# Side-chain swaps in a minibinder against a phage tail protein

The target is a phage tail protein from Bacteroidota, possibly a single domain of it.

Target sequence: MKKENLPQDESALKNVTREVCYVKNNDGKYEKGLSSGWQVKADALSEAWEEIYRKAEEAAEEVTKNTKSPIYFFMIVNLMDIPTLSGYTGFWMITIKRHFKPGVFKKLSDRKLEKYASAFKISIEELKQFNGADFNQYIKN

Starting binder: NERRHRILEFRQFLRRIRLILKKIYKNLGRKLKNGLITPEEYEILMRMFAEEFREKIEAFRRAIQ

This is the structural model for those sequences.
Amino acid sequence: MKKENLPQDESALKNVTREVCYVKNNDGKYEKGLSSGWQVKADALSEAWEEIYRKAEEAAEEVTKNTKSPIYFFMIVNLMDIPTLSGYTGFWMITIKRHFKPGVFKKLSDRKLEKYASAFKISIEELKQFNGADFNQYIKN
Amino acid sequence: NERRHRILEFRQFLRRIRLILKKIYKNLGRKLKNGLITPEEYEILMRMFAEEFREKIEAFRRAIQ
């Protein structure tokens, strides 16, 4: 492997930057520098997002397996709960739960689907077509 | 109607921020427990994230006026 000399080597790069987080300048004020704190900050953020991606993947699989409707997936990927979605759509929470069933979803009128599409900021076509594939495109940072 | 929609959008934005920040704080707590950061570093990092997210909240408030 010819990448041994690249600064992207994880072992070498991770160990170098641990010593300086904040330093006093000549004016006595603190300034940011490269530090282990900086690396830990980046890792904490990315690891938090990895969990979000994992939950979105699980929801997409349920759509692929036909155990949940696209409405369930788009609620998860938008980090919404049922009360929030109820506020956006005007549906009762119990009605929203019923719409997670694939059989119920496929019978929903375009008028009802439009309320969800508006809440999720997607087209009604995107909502109807979603089958679990390419789910990462819907996750917003 | 428009004002109600802006309130819903702000509440959803705050919900997203709280969920993400909660996961970040849980991760930082784990790093502290495992000795990967000091208590001082932990306190500084929590403060930095809180400040960054406060700035995002203010920017969002201005954007939905």
């Amino acid at each position: 492997m010819k990448k041994e000399n690249l600064p992207q080597d994880e072992s070498a790069l991770k160990n170098v930057t641990r010593e300086v987080c904040y330093v006093k300048n000549n004016d006595g004020k603190y300034e940011k520098g490269l530090s282990s704190g900086w690396q830990v900050k980046a890792d904490a953020l990315s690891e938090a997002w990895e969990e979000i991606y994992r939950k979105a993947e699980e929801a997409a699989e349920e759509v692929t397996k036909n155990t949940k409707s696209p409405i369930y997936f788009f609620m998860i990927v938008n980090l919404m709960d049922i009360p929030t979605l109820s506020g956006y759509t005007g549906f009762w929470m119990i009605t929203i739960k019923r719409h997670f069933k694939p059989g119920v979803f496929k019978k929903l009128s375009d008028r009802k689907l439009e309320k969800y599409a508006s809440a999720f900021k997607i087209s009604i076509e995107e909502l109807k077509q979603f089958n679990g594939a390419d789910f990462n495109q819907y996750i917003k940072n | 109607n428009e004002r109600r929609h802006r309130i819903l959008e702000f509440r959803q934005f705050l919900r997203r921020i709280r969920l993400i920040l909660k996961k970040i704080y849980k991760n930082l707590g784990r790093k502290l427990k495992n000795g990967l950061i000091t208590p001082e570093e932990y306190e500084i990092l929590m403060r930095m994230f809180a400040e960054e997210f406060r700035e995002k909240i203010e920017a969002f408030r201005r954007a939905i006026q």

Every structure and every effect on binding described here is a computer prediction, and none is a measurement.

## Helix 1 near the target's Y88 and A44

Does pairing I7A with E9I make the binder less effective? Yes, it is predicted to be far less effective, so the starting design remains the parent sequence. Binder position 7 has no steady target contact either way. E9 rests on the target's Y88 and forms a salt bridge with its K121, whereas uncharged isoleucine only grazes Y88, and the binder shifts. The lost bridge may matter, but this round cannot separate the swaps.

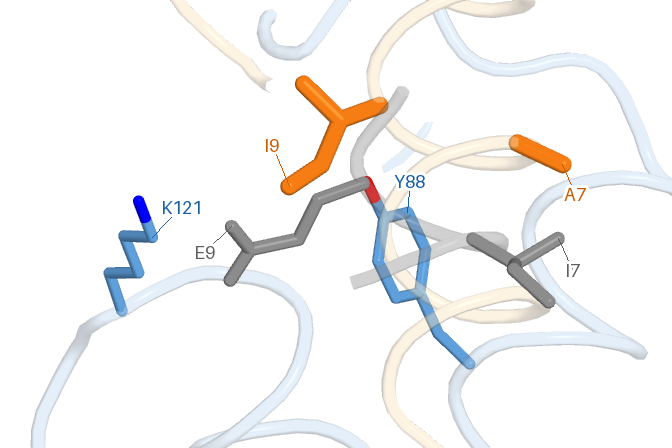
The I7A and E9I variant near the target's Y88 and K121, with old side chains gray, new ones orange and target residues blue. Only one of the repeated predictions is pictured each time, with dashes for its possible hydrogen bonds; a bond that most other predictions lack is treated as absent in the text.

Would the binder bind better or worse after I17M and N27V? Better, by prediction, and both swaps enter the parent sequence. Neither residue at binder position 17 steadily touches the target. V27 gives up asparagine's hydrogen bond to the target's E47 but still sits against A44 and E47. A small, helix-bound nonpolar group plausibly suits the neighboring alanine, though the credit belongs to the pair.

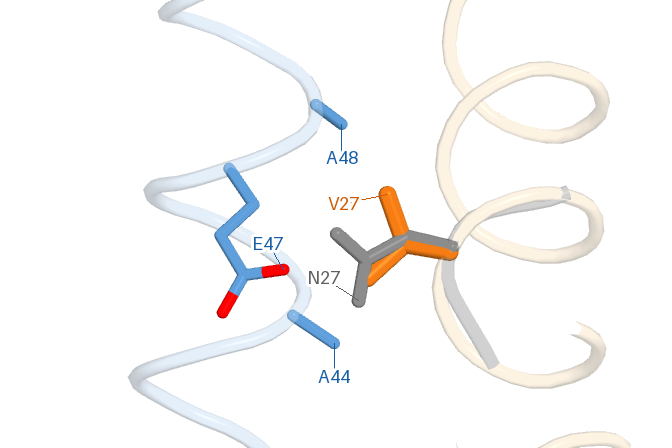
N27V by the target's A44, E47 and A48, with the old binder overlaid on the new pose.

## Helix 2

Would adopting F49H improve our hit? No, it is a large predicted setback, and F49 stays. The binder's phenylalanine lies against the target's K41 and L45, while histidine keeps only K41. A smaller, more polar ring is probably a poor partner for leucine.

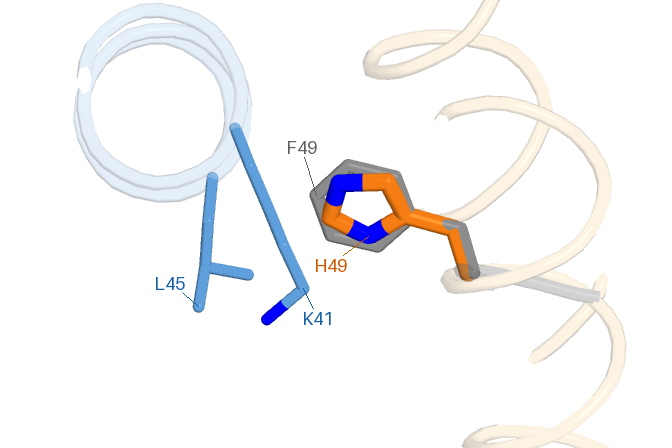
F49H by the target's K41 and L45, with the old binder overlaid on the new pose.

Does the binder gain or lose affinity with E51W? Neither: predicted affinity is about the same, and the parent sequence stands. The binder's E51 has no steady target contact, while tryptophan reaches the target's L13. An added contact need not bring a benefit.

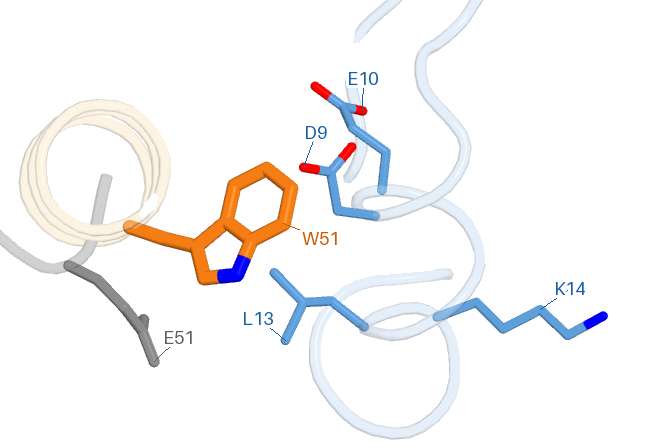
E51W near the target's D9, E10, L13 and K14.

## Along helix 1

How does K31Y compare with the parent sequence? It is predicted to do better, and it is carried forward. The binder's lysine touches the target's V40 and A44 and forms a salt bridge with E47. Tyrosine lies against the same residues and hydrogen-bonds to E47, while the binder's I24 regains a contact with the target's L45. The ring probably covers this nonpolar patch better, with its hydroxyl still serving the glutamate.

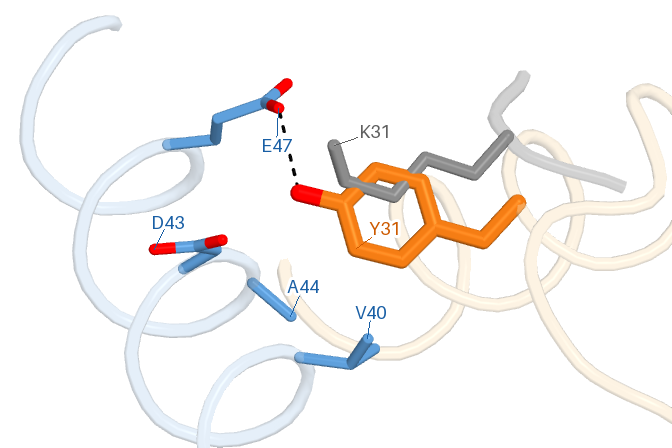
K31Y among the target's V40, D43, A44 and E47.

Does E9F leave affinity intact? No, predicted affinity drops, and E9 stays. The binder's phenylalanine can lean on the target's K121 but cannot replace glutamate's salt bridge. Both nonpolar replacements tried here lose that bridge, suggesting that charge is useful in this pose.

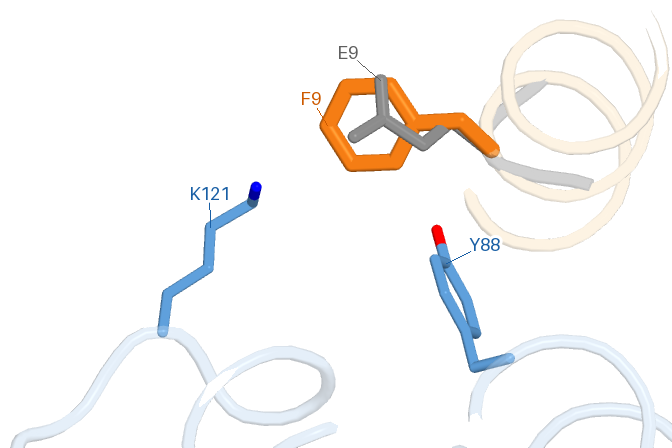
E9F by the target's Y88 and K121, with the old binder overlaid on the new pose.

Does R16E weaken the binder? Yes, greatly, according to the prediction, so it is dropped. The binder's R16 touches the target's L79 and hydrogen-bonds to the backbone of K140. Glutamate keeps L79 but is shorter and cannot donate that bond. The damage seems to spread, since the binder's Q12 leaves the target's Y88 and its I20 leaves L79.

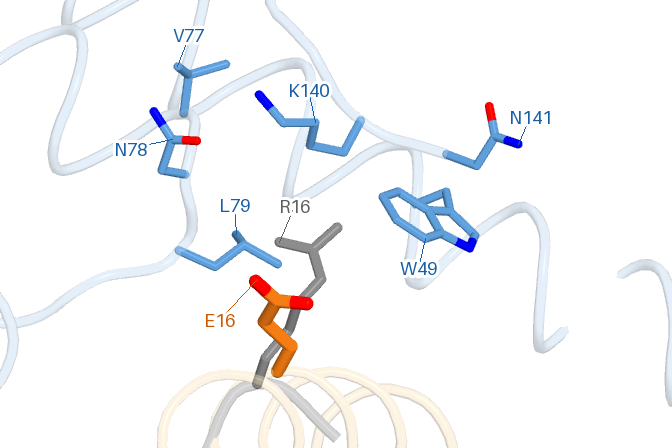
R16E near the target's W49, N78, L79 and K140.

Is binding better or worse after K23A? Much worse, the model suggests, and K23 stays. The binder's lysine stretches across the target's A48, E51 and I52, forming a salt bridge with that glutamate. Alanine touches only A44, and the binder shifts, losing its backbone hydrogen bonds to the target's L79 and K140. Lysine's length and charge probably help fix the helix in place.

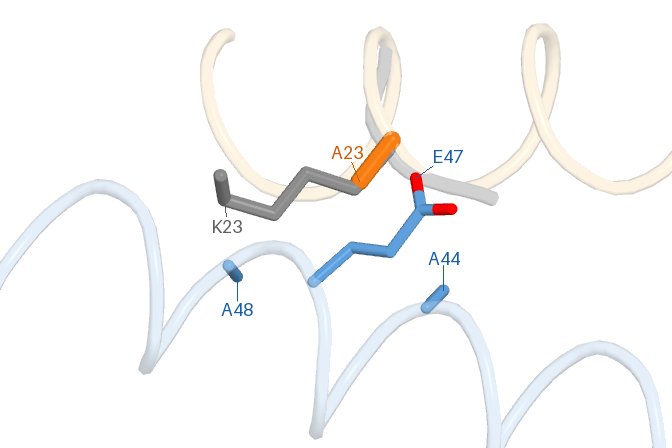
K23A by the target's A44, E47 and A48, with the old binder overlaid on the new pose.

## Across both helices

Would combining R16E and F49H improve on the parent sequence? No, this is a large predicted setback, and neither is kept. The binder's E16 now forms a salt bridge with the target's K140, and H49 hydrogen-bonds to the backbone of K41. Yet arginine's backbone bond and phenylalanine's contact with the target's L45 are gone. The new polar contacts apparently fail to compensate.

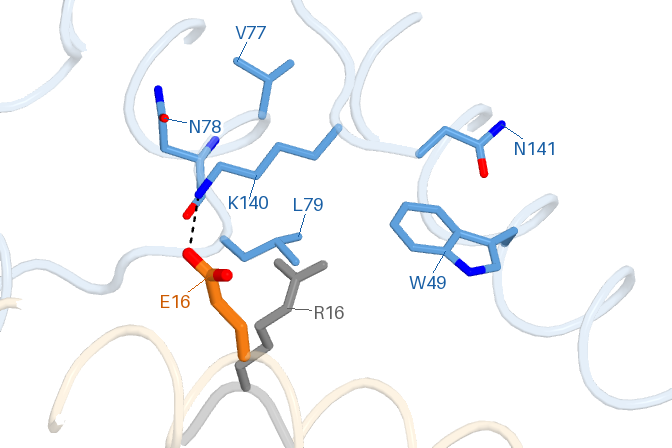
R16E in the double variant, near the target's W49, N78, L79 and K140.

Does F49H together with F60K gain or lose affinity? It loses predicted affinity, and the pair is set aside. The binder's H49 again bonds to the backbone of the target's K41 and misses L45. Binder position 60 has no steady target contact before or after. The loss is milder than with F49H alone, but the parent sequence has changed since then, so we cannot credit F60K.

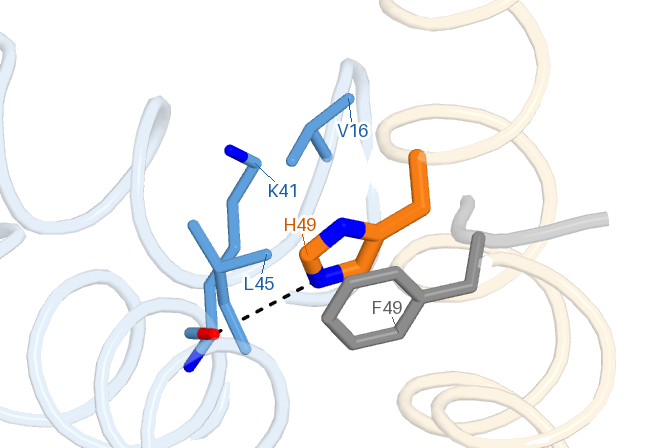
F49H in the double variant, near the target's V16, K41 and L45.

How does L45W in the binder measure up? It is predicted to fall far short of the parent sequence, so leucine stays. That leucine on helix 2 rests against the target's K41, while tryptophan meets V16, S36 and G37 instead. The binder shifts and loses its backbone bonds to the target's L79 and K140. The large ring may simply not fit the earlier arrangement.

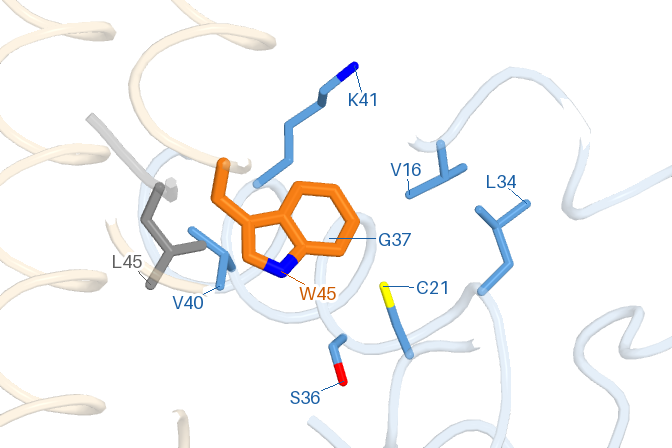
The binder's L45W among the target's V16, S36, G37, V40 and K41.

Does affinity survive Y31R? No, predicted affinity falls sharply, and Y31 stays. The binder's arginine forms a salt bridge with the target's E47 but abandons V40 and A44, and the binder's L28 also loses A44. Tyrosine now outdoes both lysine and arginine, which suggests that covering this patch matters more than pairing charges.

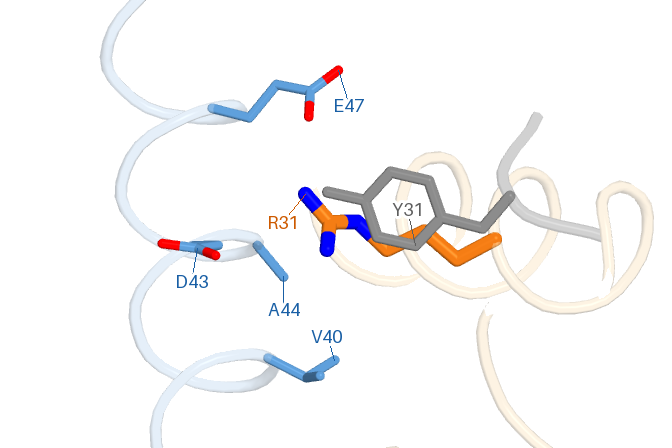
Y31R near the target's V40, D43, A44 and E47.

Does K56R make the binder less effective? No, it is predicted to be about equally effective, and the parent sequence is unchanged. This swap on helix 2 preserves the positive charge, and neither side chain steadily touches the target.

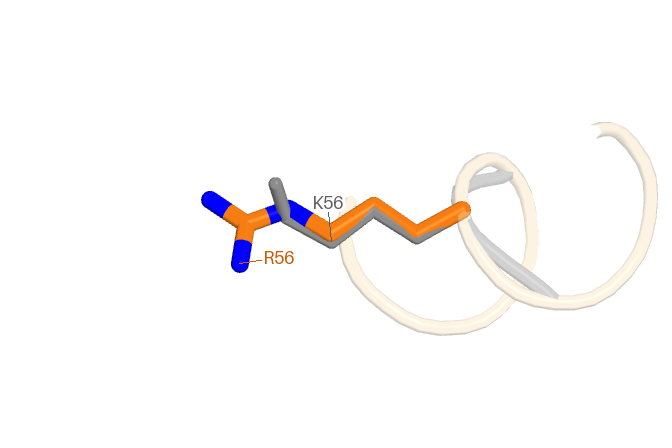
K56R, with the old binder overlaid on the new pose and no target residue near enough to draw.

Would L28Y bind better or worse? Far worse, as modelled, and it is dropped. The binder's L28 sits against the target's A44. Tyrosine may be too bulky there, but the variant has no reliably predicted placement, so its contacts cannot tell us.

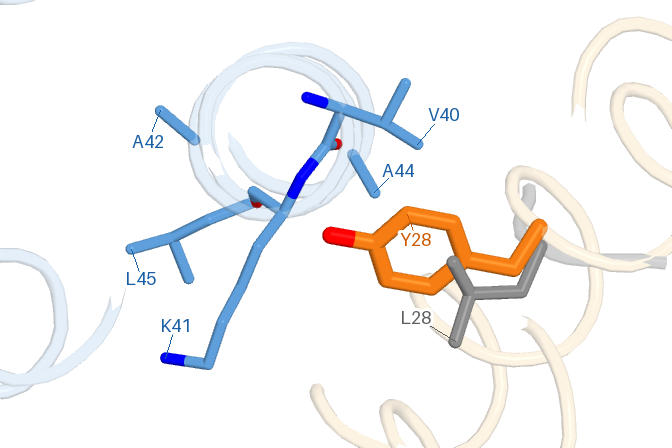
L28Y laid onto the earlier design's pose, near the target's V40, K41, A44 and L45.

Would F49M be an improvement? No, it is a large predicted setback, and F49 remains. Like histidine, the binder's methionine touches the target's K41 but misses L45. Being nonpolar is apparently not enough, and phenylalanine's broad, rigid ring may be what spans the two.

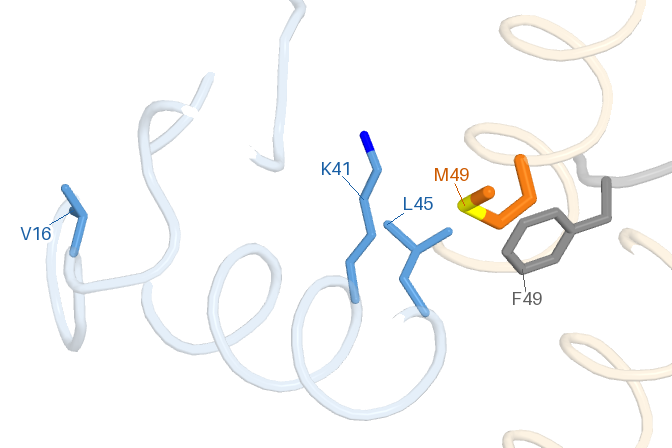
F49M near the target's V16, K41 and L45.

Does L19Q gain or lose affinity? It gains predicted affinity and joins the parent sequence. The binder's leucine hardly reaches the target's L79, whereas glutamine settles against it. The binder shifts, bringing its R15 onto the target's T84 and its V27 onto A48, while its E9 loses the bridge to K121. The gain may come from this repositioning, though the contacts do not explain why glutamine causes it.

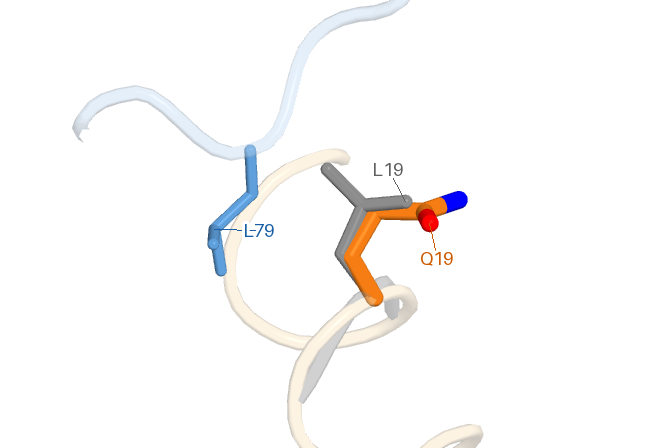
L19Q by the target's L79, with the old binder overlaid on the new pose.

## What the target wants

The best design carries I17M, L19Q, N27V and K31Y. It is predicted to bind far better than the start, with a confidently modelled interface.

Best design: NERRHRILEFRQFLRRMRQILKKIYKVLGRYLKNGLITPEEYEILMRMFAEEFREKIEAFRRAIQ

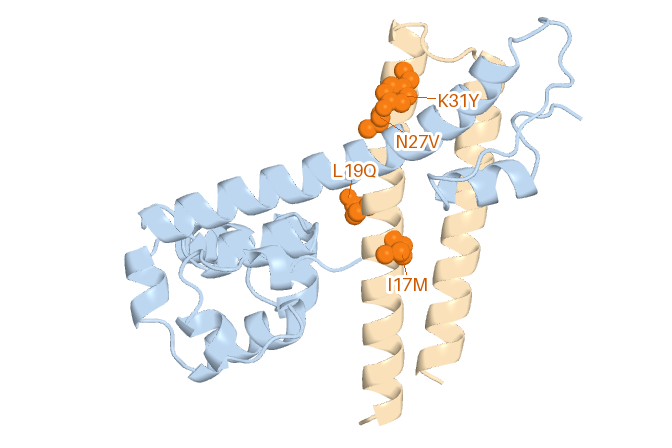
The whole final complex, with the target pale blue, the binder pale orange and side chains that differ from the start as orange spheres.

The predictions favor close, largely nonpolar coverage of the target helix running from V40 to I52. On the binder, that means tyrosine at 31 to cover the patch and hydrogen-bond to the target's E47, leucines at 28 and 45, and phenylalanine at 49 to span the target's K41 and L45. The binder's I20, I24, V27 and M48 add to this surface, though none was tested alone.

Around it, the predictions favor long polar side chains: lysine at binder position 23 for the target's E51, and arginine at 16 and glutamine at 19 beside the target's L79. The binder's R15 bonds to the backbone of that loop, and its R30 and E52 pair with the target's E47 and K41. The bridge from binder E9 seems useful in the earlier pose, but the best design does without it.

The predictions argue against bulky aromatics at binder positions 28 and 45, alanine at 23, glutamate at 16, and histidine or methionine at 49. They also warn against trading the ring at 31 for a salt bridge, while the swaps tried at 51 and 56 make little difference.